Substitutions in a nanobody against a Cetobacterium nucleotidyltransferase domain

The nanobody covered a largely helical surface of a nucleotidyltransferase domain-containing protein from Cetobacterium, where leucine, methionine and aromatic side chains lay among polar and charged ones. Nothing was measured in a laboratory: every structure and outcome here was computed.

Target sequence: MLTREELLKSLKDNKEKLEMLGAFKIGIFGSYAKGTATEDSDIDILLELNPEGDIYGNYCNVKYFLEELYNKKVDLLTTSHFRRNYKTELAKKHNEIIQKKIMASVIYI

Starting nanobody: QVQLQESGGGLVQPGGSLRLSCAASGLTIELYTMGWFRQAPGKEREFVAMIRGPLGKTDYADSVKGRFTISRDNGKNTVYLQMDSLKPEDTAVYYCAASRYFYRDGLPPGNVDSWGQGTQVTVSS

Predicted complex (target, then binder):
């Protein structure tokens, strides 16, 4: 089973390739970051993409690259998600709570 | 502006070999899905082979598996197709193709962003 330490090492080893695909900043969160992942756990990645390019294409290509590399489903969350304009104070507060939880657990490479 | 320039086509006897080259400019081949298609007279353009992304994953049409090898030299920004054990059925115009997106399998022709001009391969029986 892929461990947190193995995942972090592999991401570090592939950092240059990820940067070529448009990834500025890469971290793990969720079960792998917490050390609670199982064989069925998806890999949760926080990603900052280069804004000067094909952001959607880069998102898709990074996702396929990582899923191919690990032969596992990758849930890829971009930092632009946190910058959305929410129409209600309740939705805005929910976004802030989610962002805080992710940032508290995220491990950057 | 993206440009793909094929070379290496020609006339060859059955059982012979040719190596096609595709020199690319205006894109970095390591970040793309690069491929080869072919079109025989009166037929639709068909997928032959692809190589994609930093891992260099390859895929081949069943009709060429074991006989053709796609490869690349990222330093020269050039993709190659080594064609061995050529058959008359391989006679076609061969096209280099590029797509910005990665695909699970193959390269759908409708999703090709850039085509080369084509190079003729003729296998005479």
């Amino acid at each position: 089973m892929l461990t947190r330490e193995e995942l972090l090492k592999s991401l570090k080893d592939n950092k240059e390739k990820l940067e070529m695909l448009g990834a500025f900043k890469i971290g793990i969160f969720g079960s792998y970051a917490k050390g609670t992942a199982t064989e069925d756990s998806d890999i949760d990645i926080l990603l900052e993409l280069n804004p000067e390019g094909d952001i959607y294409g880069n998102y898709c290509n990074v996702k396929y690259f990582l899923e191919e590399l690990y032969n596992k489903k990758v849930d890829l969350l971009t930092t632009s998600h946190f910058r959305r304009n929410y129409k209600t104070e309740l939705a805005k507060k929910h976004n802030e709570i989610i962002q805080k939880k992710i940032m508290a657990s995220v491990i950057y490479i | 502006q993206v440009q793909l320039q094929e070379s290496g086509g020609g006339l060859v006897q059955p059982g012979g070999s040719l190596r096609l080259s595709c020199a690319a400019s205006g894109l970095t081949i390591e970040l793309y899905t690069m491929g080869w298609f072919r079109q025989a007279p009166g037929k639709e353009r068909e997928f032959v082979a692809m190589i994609r992304g930093p891992l260099g994953k390859t895929d081949y049409a069943d009709s060429v598996k074991g006989r053709f090898t796609i490869s690349r030299d990222n330093g020269k920004n050039t993709v190659y197709l080594q064609m061995d054990s050529l058959k008359p059925e391989d006679t076609a115009v061969y096209y280099c193709a590029a797509s910005r997106y990665f695909y699970r399998d193959g390269l759908p022709p409708g999703n090709v962003d850039s085509w080369g001009q084509g190079t003729q391969v003729t296998v005479s029986s």

Residues are numbered sequentially along each chain, without an antibody numbering scheme. Each candidate was built from and compared with the baseline, the best design up to that point.

The first candidate was L31V+F102W. The binder's Leu31, in CDR1, lay against target Met20 and Leu21, while Phe102, in CDR3, touched target Leu21, Asn61 and Tyr64 and made a backbone hydrogen bond to Asn61. Predicted binding was essentially unchanged, and the baseline stood. Both new residues kept those contacts, and the larger Trp102 also reached target Phe65, without net benefit.

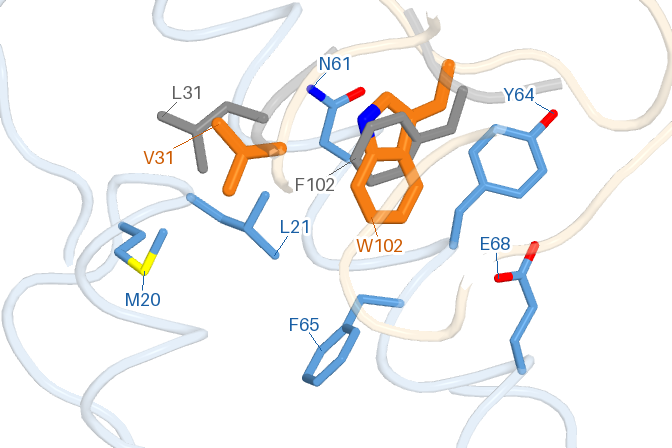
L31V+F102W near target Met20, Leu21, Tyr64 and Phe65, with old side chains gray, new ones orange and target residues blue. Dashes in these pictures mark polar contacts in a single prediction; the discussion ignores those that don't recur across predictions.

L31Y+R52E changed the same leucine along with CDR2's Arg52, which formed a salt bridge with target Glu68. The pair was predicted to weaken binding greatly, and no reliable pose emerged. A glutamate facing Glu68 could be repelled, and tyrosine might crowd Met20, but neither effect was isolated.

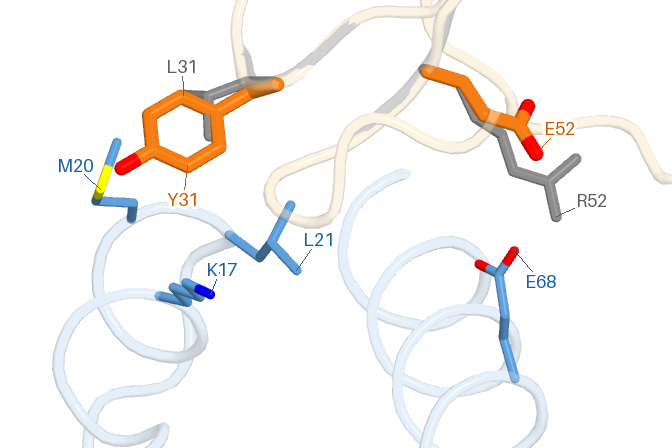
L31Y+R52E overlaid on the baseline pose, near target Met20, Leu21 and Glu68.

In L55T+F102Y, the substitutions fell on CDR2's Leu55, which rested against target Phe65, Glu68 and Leu69, and on Phe102. Predicted binding was far weaker, with the binder's placement uncertain. Each added a hydroxyl to a mostly nonpolar contact, which can be costly without a hydrogen-bond partner.

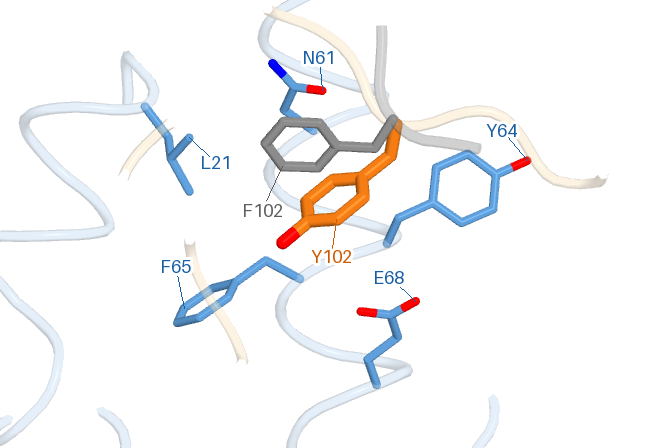
F102Y beside target Leu21, Asn61, Tyr64 and Phe65.

L31V alone shortened the side chain lying on target Met20 and Leu21. This was predicted to strengthen binding, and it became the baseline. Valine touched the same residues, so the contacts did not explain the gain, though a compact side chain may have fitted more easily. By inference, Trp102 had offset this benefit in the first candidate.

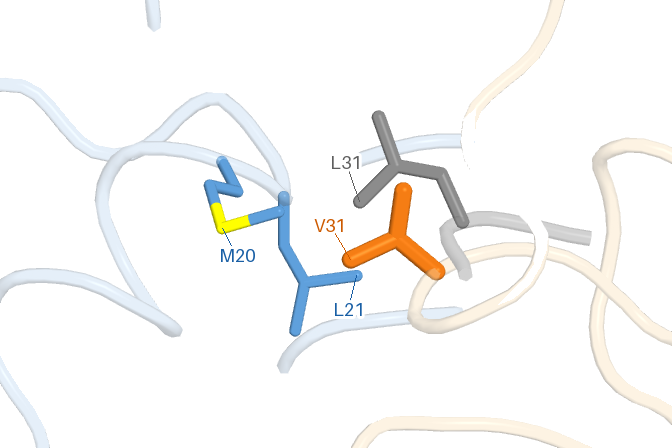
L31V beside target Met20 and Leu21.

G53A added a methyl group to a CDR2 glycine that had no consistent target contact. Predicted binding fell sharply. Ala53 only grazed target Tyr64, but other contacts shifted: binder Pro54 left Lys17 and Leu21, and Leu55 left Phe65, while binder Thr28, Glu30 and Phe102 gained Met20, Lys17 and Phe65, respectively. The loop may have resettled in a way that suited this particular sequence poorly.

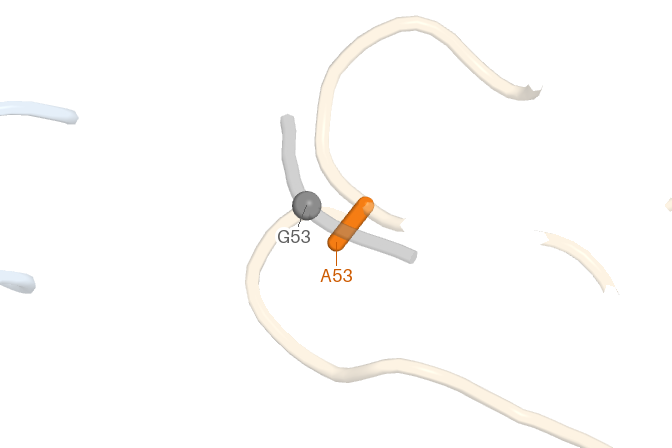
G53A, with no target residue near enough to be drawn.

T28F+P54E+R104D touched all three loops. The binder's Thr28 had brushed target Met20, Pro54 had sat against Lys17, Leu21 and Phe65, and Arg104 had leaned on Tyr64. Predicted binding was much weaker, and the complex could not be modelled with confidence. Replacing a rigid, nonpolar proline with a charge was one plausible cause among three.

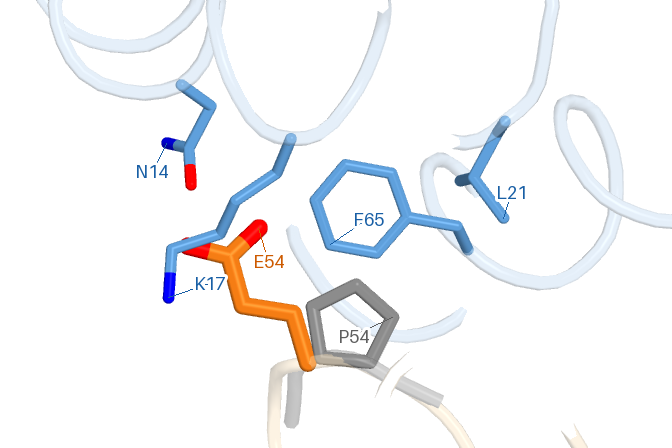
P54E overlaid on the baseline pose, near target Lys17, Leu21 and Phe65.

K57R exchanged one positive side chain for another where CDR2 met target Glu68. The substitution was predicted to weaken binding. Arg57 hardly reached Glu68, although binder Arg52 gained contact and a hydrogen bond with Tyr64. Charge alone was evidently insufficient, and the slimmer lysine perhaps fitted better.

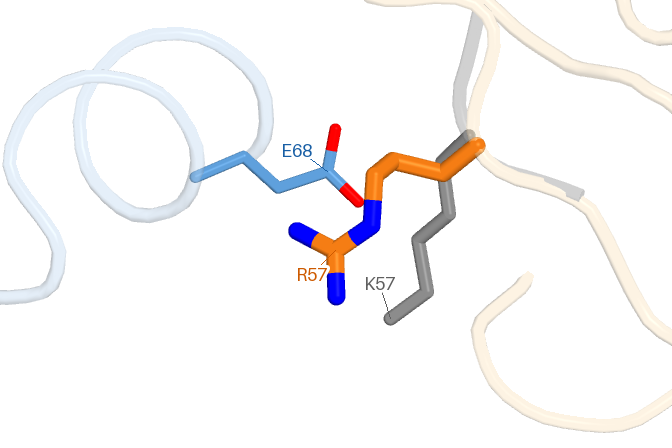
K57R beside target Glu68.

F102D put aspartate in place of the binder ring lying among target Leu21, Asn61 and Tyr64. Predicted binding was far weaker, with no trustworthy pose. This single change probably both removed nonpolar packing and placed a charge where it would be poorly solvated.

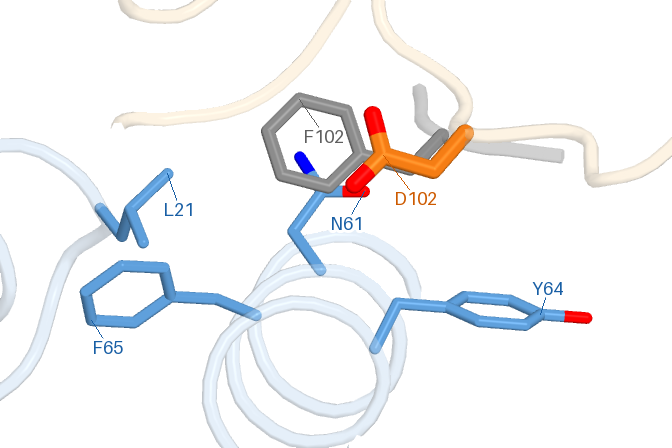
F102D overlaid on the baseline pose, near target Leu21, Asn61, Tyr64 and Phe65.

R52Y+Y101F replaced the arginine paired with target Glu68 and the CDR3 tyrosine that, in this baseline, touched target Asp54 and Gly57 and hydrogen-bonded to Asp54. The combination was predicted to weaken binding substantially. Tyr52 lay on Tyr64, Phe101 moved to Tyr56, Gly57 and Cys60, and binder Leu55 lost Glu68. Both original polar bonds disappeared, and new salt bridges from binder Arg100 to Asp54 and Arg104 to Glu68 apparently did not compensate for the rearrangement.

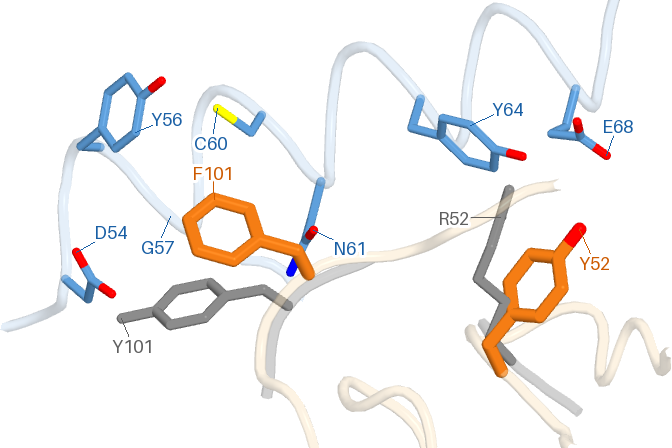
R52Y+Y101F near target Asp54, Tyr56, Gly57, Cys60, Tyr64 and Glu68.

R100S+F102Y+R104F was confined to CDR3. Arg100 had hydrogen-bonded to target Asn58 and, through a backbone bond, to Asn61, while Phe102 and Arg104 both touched Tyr64. Predicted binding dropped steeply, leaving the pose unresolved. Serine may have been too short to reach Asn58, but the other substitutions could equally have been responsible.

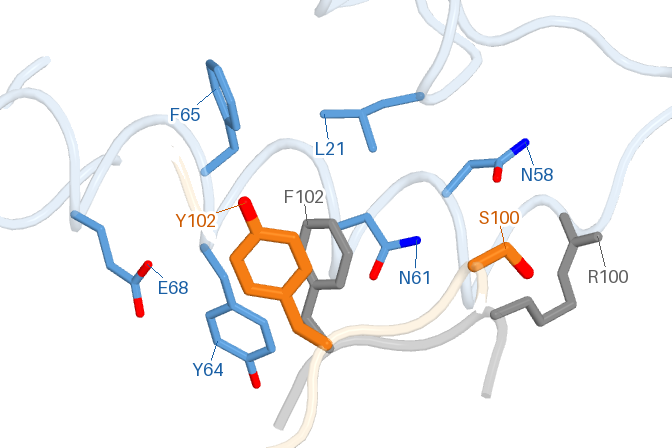
R100S and F102Y near target Leu21, Asn58, Asn61 and Tyr64.

R52Y+Y101W+R104L altered the binder's contacts with target Glu68, Asp54 and Gly57, and Tyr64, respectively. Predicted binding was much weaker, and no dependable placement was found. Losing two positive charges near acidic residues while adding bulky rings may have been too disruptive.

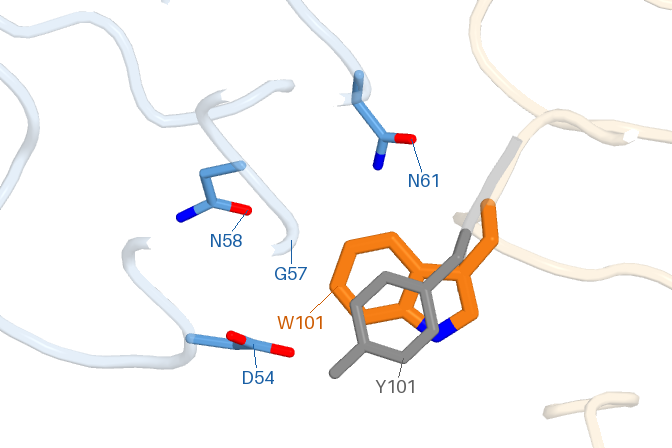
Y101W beside target Asp54, Gly57, Asn58 and Asn61.

V31I+R52P enlarged the valine on target Met20 and Leu21 and replaced Glu68's arginine partner. A large loss of binding was predicted, without a settled pose. Proline restricts the backbone and could have distorted CDR2, although isoleucine's share remained unknown.

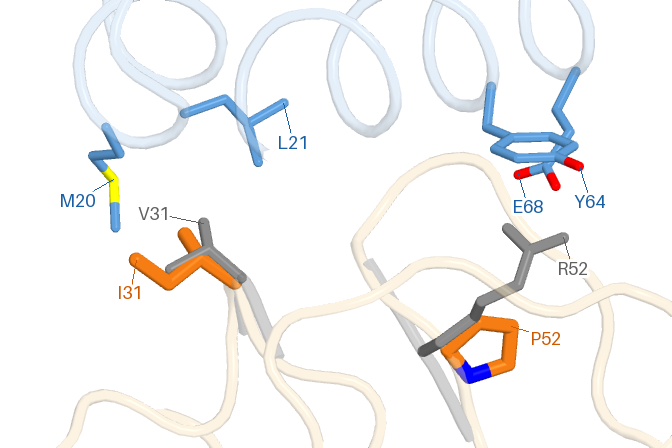
V31I+R52P overlaid on the baseline pose, near target Met20, Leu21, Tyr64 and Glu68.

V31Y+P54W placed aromatic rings at two binder positions that both touched target Leu21, with Pro54 also meeting Lys17 and Phe65. Predicted binding was far weaker, and the binder's position was unclear. There may have been too little room for such large side chains against the helices.

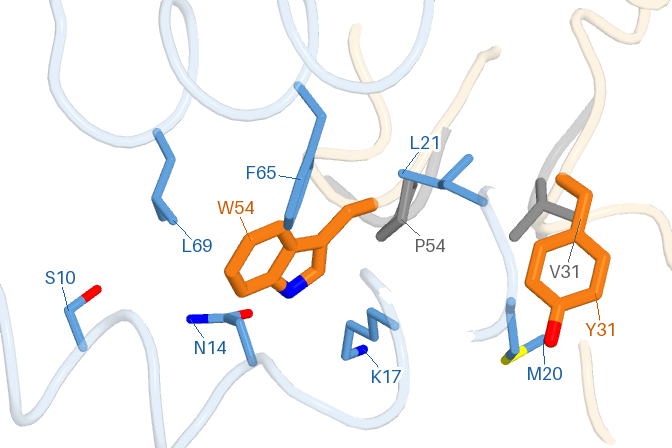
V31Y+P54W overlaid on the baseline pose, near target Lys17, Met20, Leu21 and Phe65.

L55I moved the branch point of the binder side chain resting on target Phe65, Glu68 and Leu69. Predicted binding stayed about level, so leucine was retained. Isoleucine reached the same residues, suggesting that either nonpolar shape would serve.

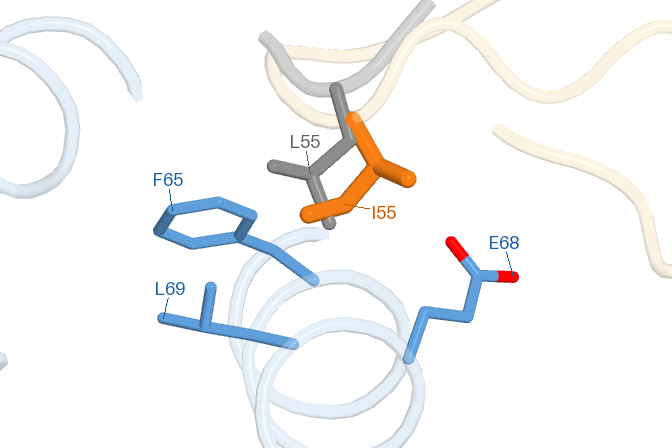
L55I beside target Phe65, Glu68 and Leu69.

G53S+Y101N+F102I changed the glycine without a steady partner, the tyrosine bonded to target Asp54, and the phenylalanine on Leu21, Asn61 and Tyr64. Predicted binding was stronger, and all three were carried forward. Ile102 kept the old contacts, including the backbone bond, and added Phe65, whereas Ser53 and Asn101 only skimmed Tyr64 and Asn61, respectively. In CDR1, Thr28 gained Met20, and Glu30 and Val31 gained Lys17. Binder Arg52 lost its salt bridge, and Pro54 left Lys17 and Leu21. The binder seemed to have reseated, but G53A had produced some of the same shifts, so those alone could not explain the gain, and no single substitution could be credited.

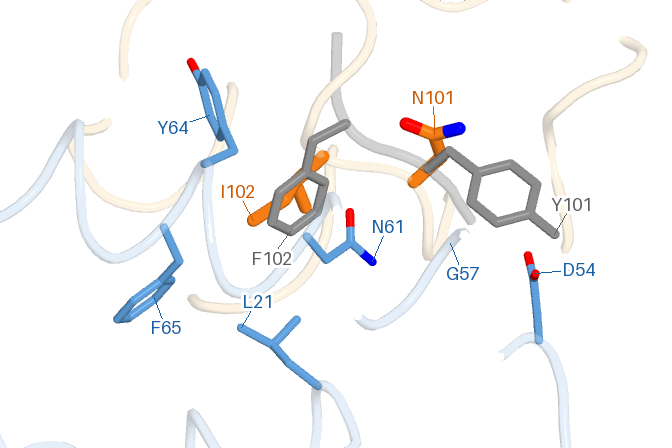
Y101N and F102I near target Leu21, Asp54, Asn61, Tyr64 and Phe65.

R52K+S53A changed the arginine that now lay against and hydrogen-bonded to target Tyr64, and the serine that grazed the same ring. The pair was predicted to strengthen binding and became the baseline. Both positions kept their contacts, while binder Arg100 regained its hydrogen bond to Asn58 and Leu55 lost Glu68. The restored bond may have helped. Alanine at 53 had been costly earlier, so its effect probably depended on the surrounding sequence.

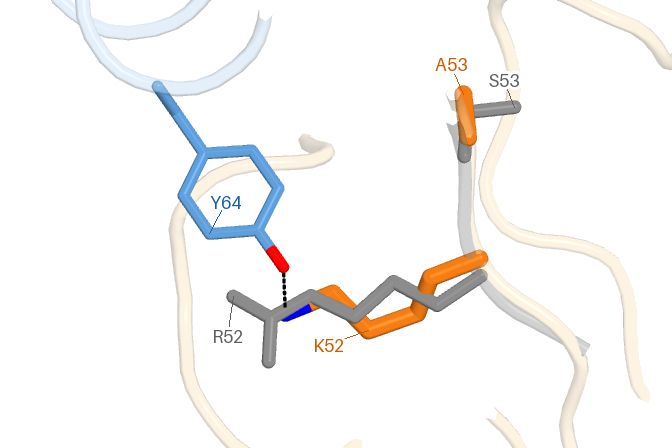
R52K+S53A beside target Tyr64.

That candidate was the best overall, carrying L31V+R52K+G53A+Y101N+F102I relative to the start. Its predicted binding was far stronger than the starting nanobody's, and its interface was modelled with confidence.

Final nanobody: QVQLQESGGGLVQPGGSLRLSCAASGLTIEVYTMGWFRQAPGKEREFVAMIKAPLGKTDYADSVKGRFTISRDNGKNTVYLQMDSLKPEDTAVYYCAASRNIYRDGLPPGNVDSWGQGTQVTVSS

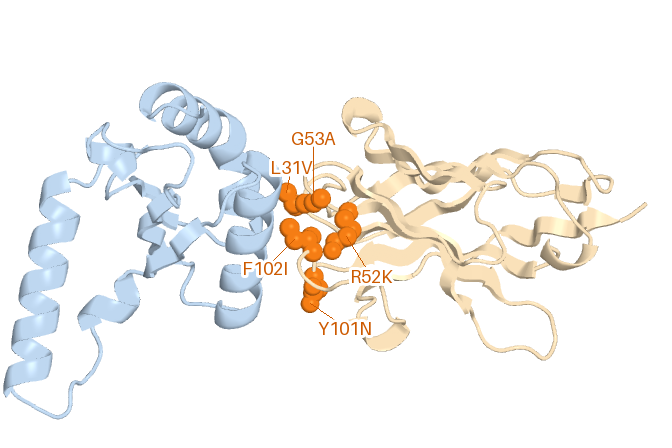
The final complex, with the target pale blue, the binder pale orange and side chains differing from the start as orange spheres.

The predictions favored compact nonpolar side chains against the target's hydrophobic patch: binder Val31 on Met20 and Leu21, Pro54 on Phe65, and Ile102 among Leu21, Tyr64 and Phe65, with its backbone bond to Asn61. Thr28 and Tyr103 extended the packing to Met20 and to Gly57, Cys60 and Tyr64. Around this core, the best model paired binder Glu30 with Lys17, Lys57 with Glu68, Lys52 with Tyr64 and Arg100 with Asn58. It did without the original bridge from position 52 to Glu68, and without a ring at 101.

The clearest things to avoid were aspartate at binder position 102, arginine at 57, and alanine at 53 without accompanying changes. The predictions also disfavored large rings at 31 or 54, tyrosine at 102, threonine at 55, an acid at 54, and nonbasic residues at 52, although these were only seen in combinations.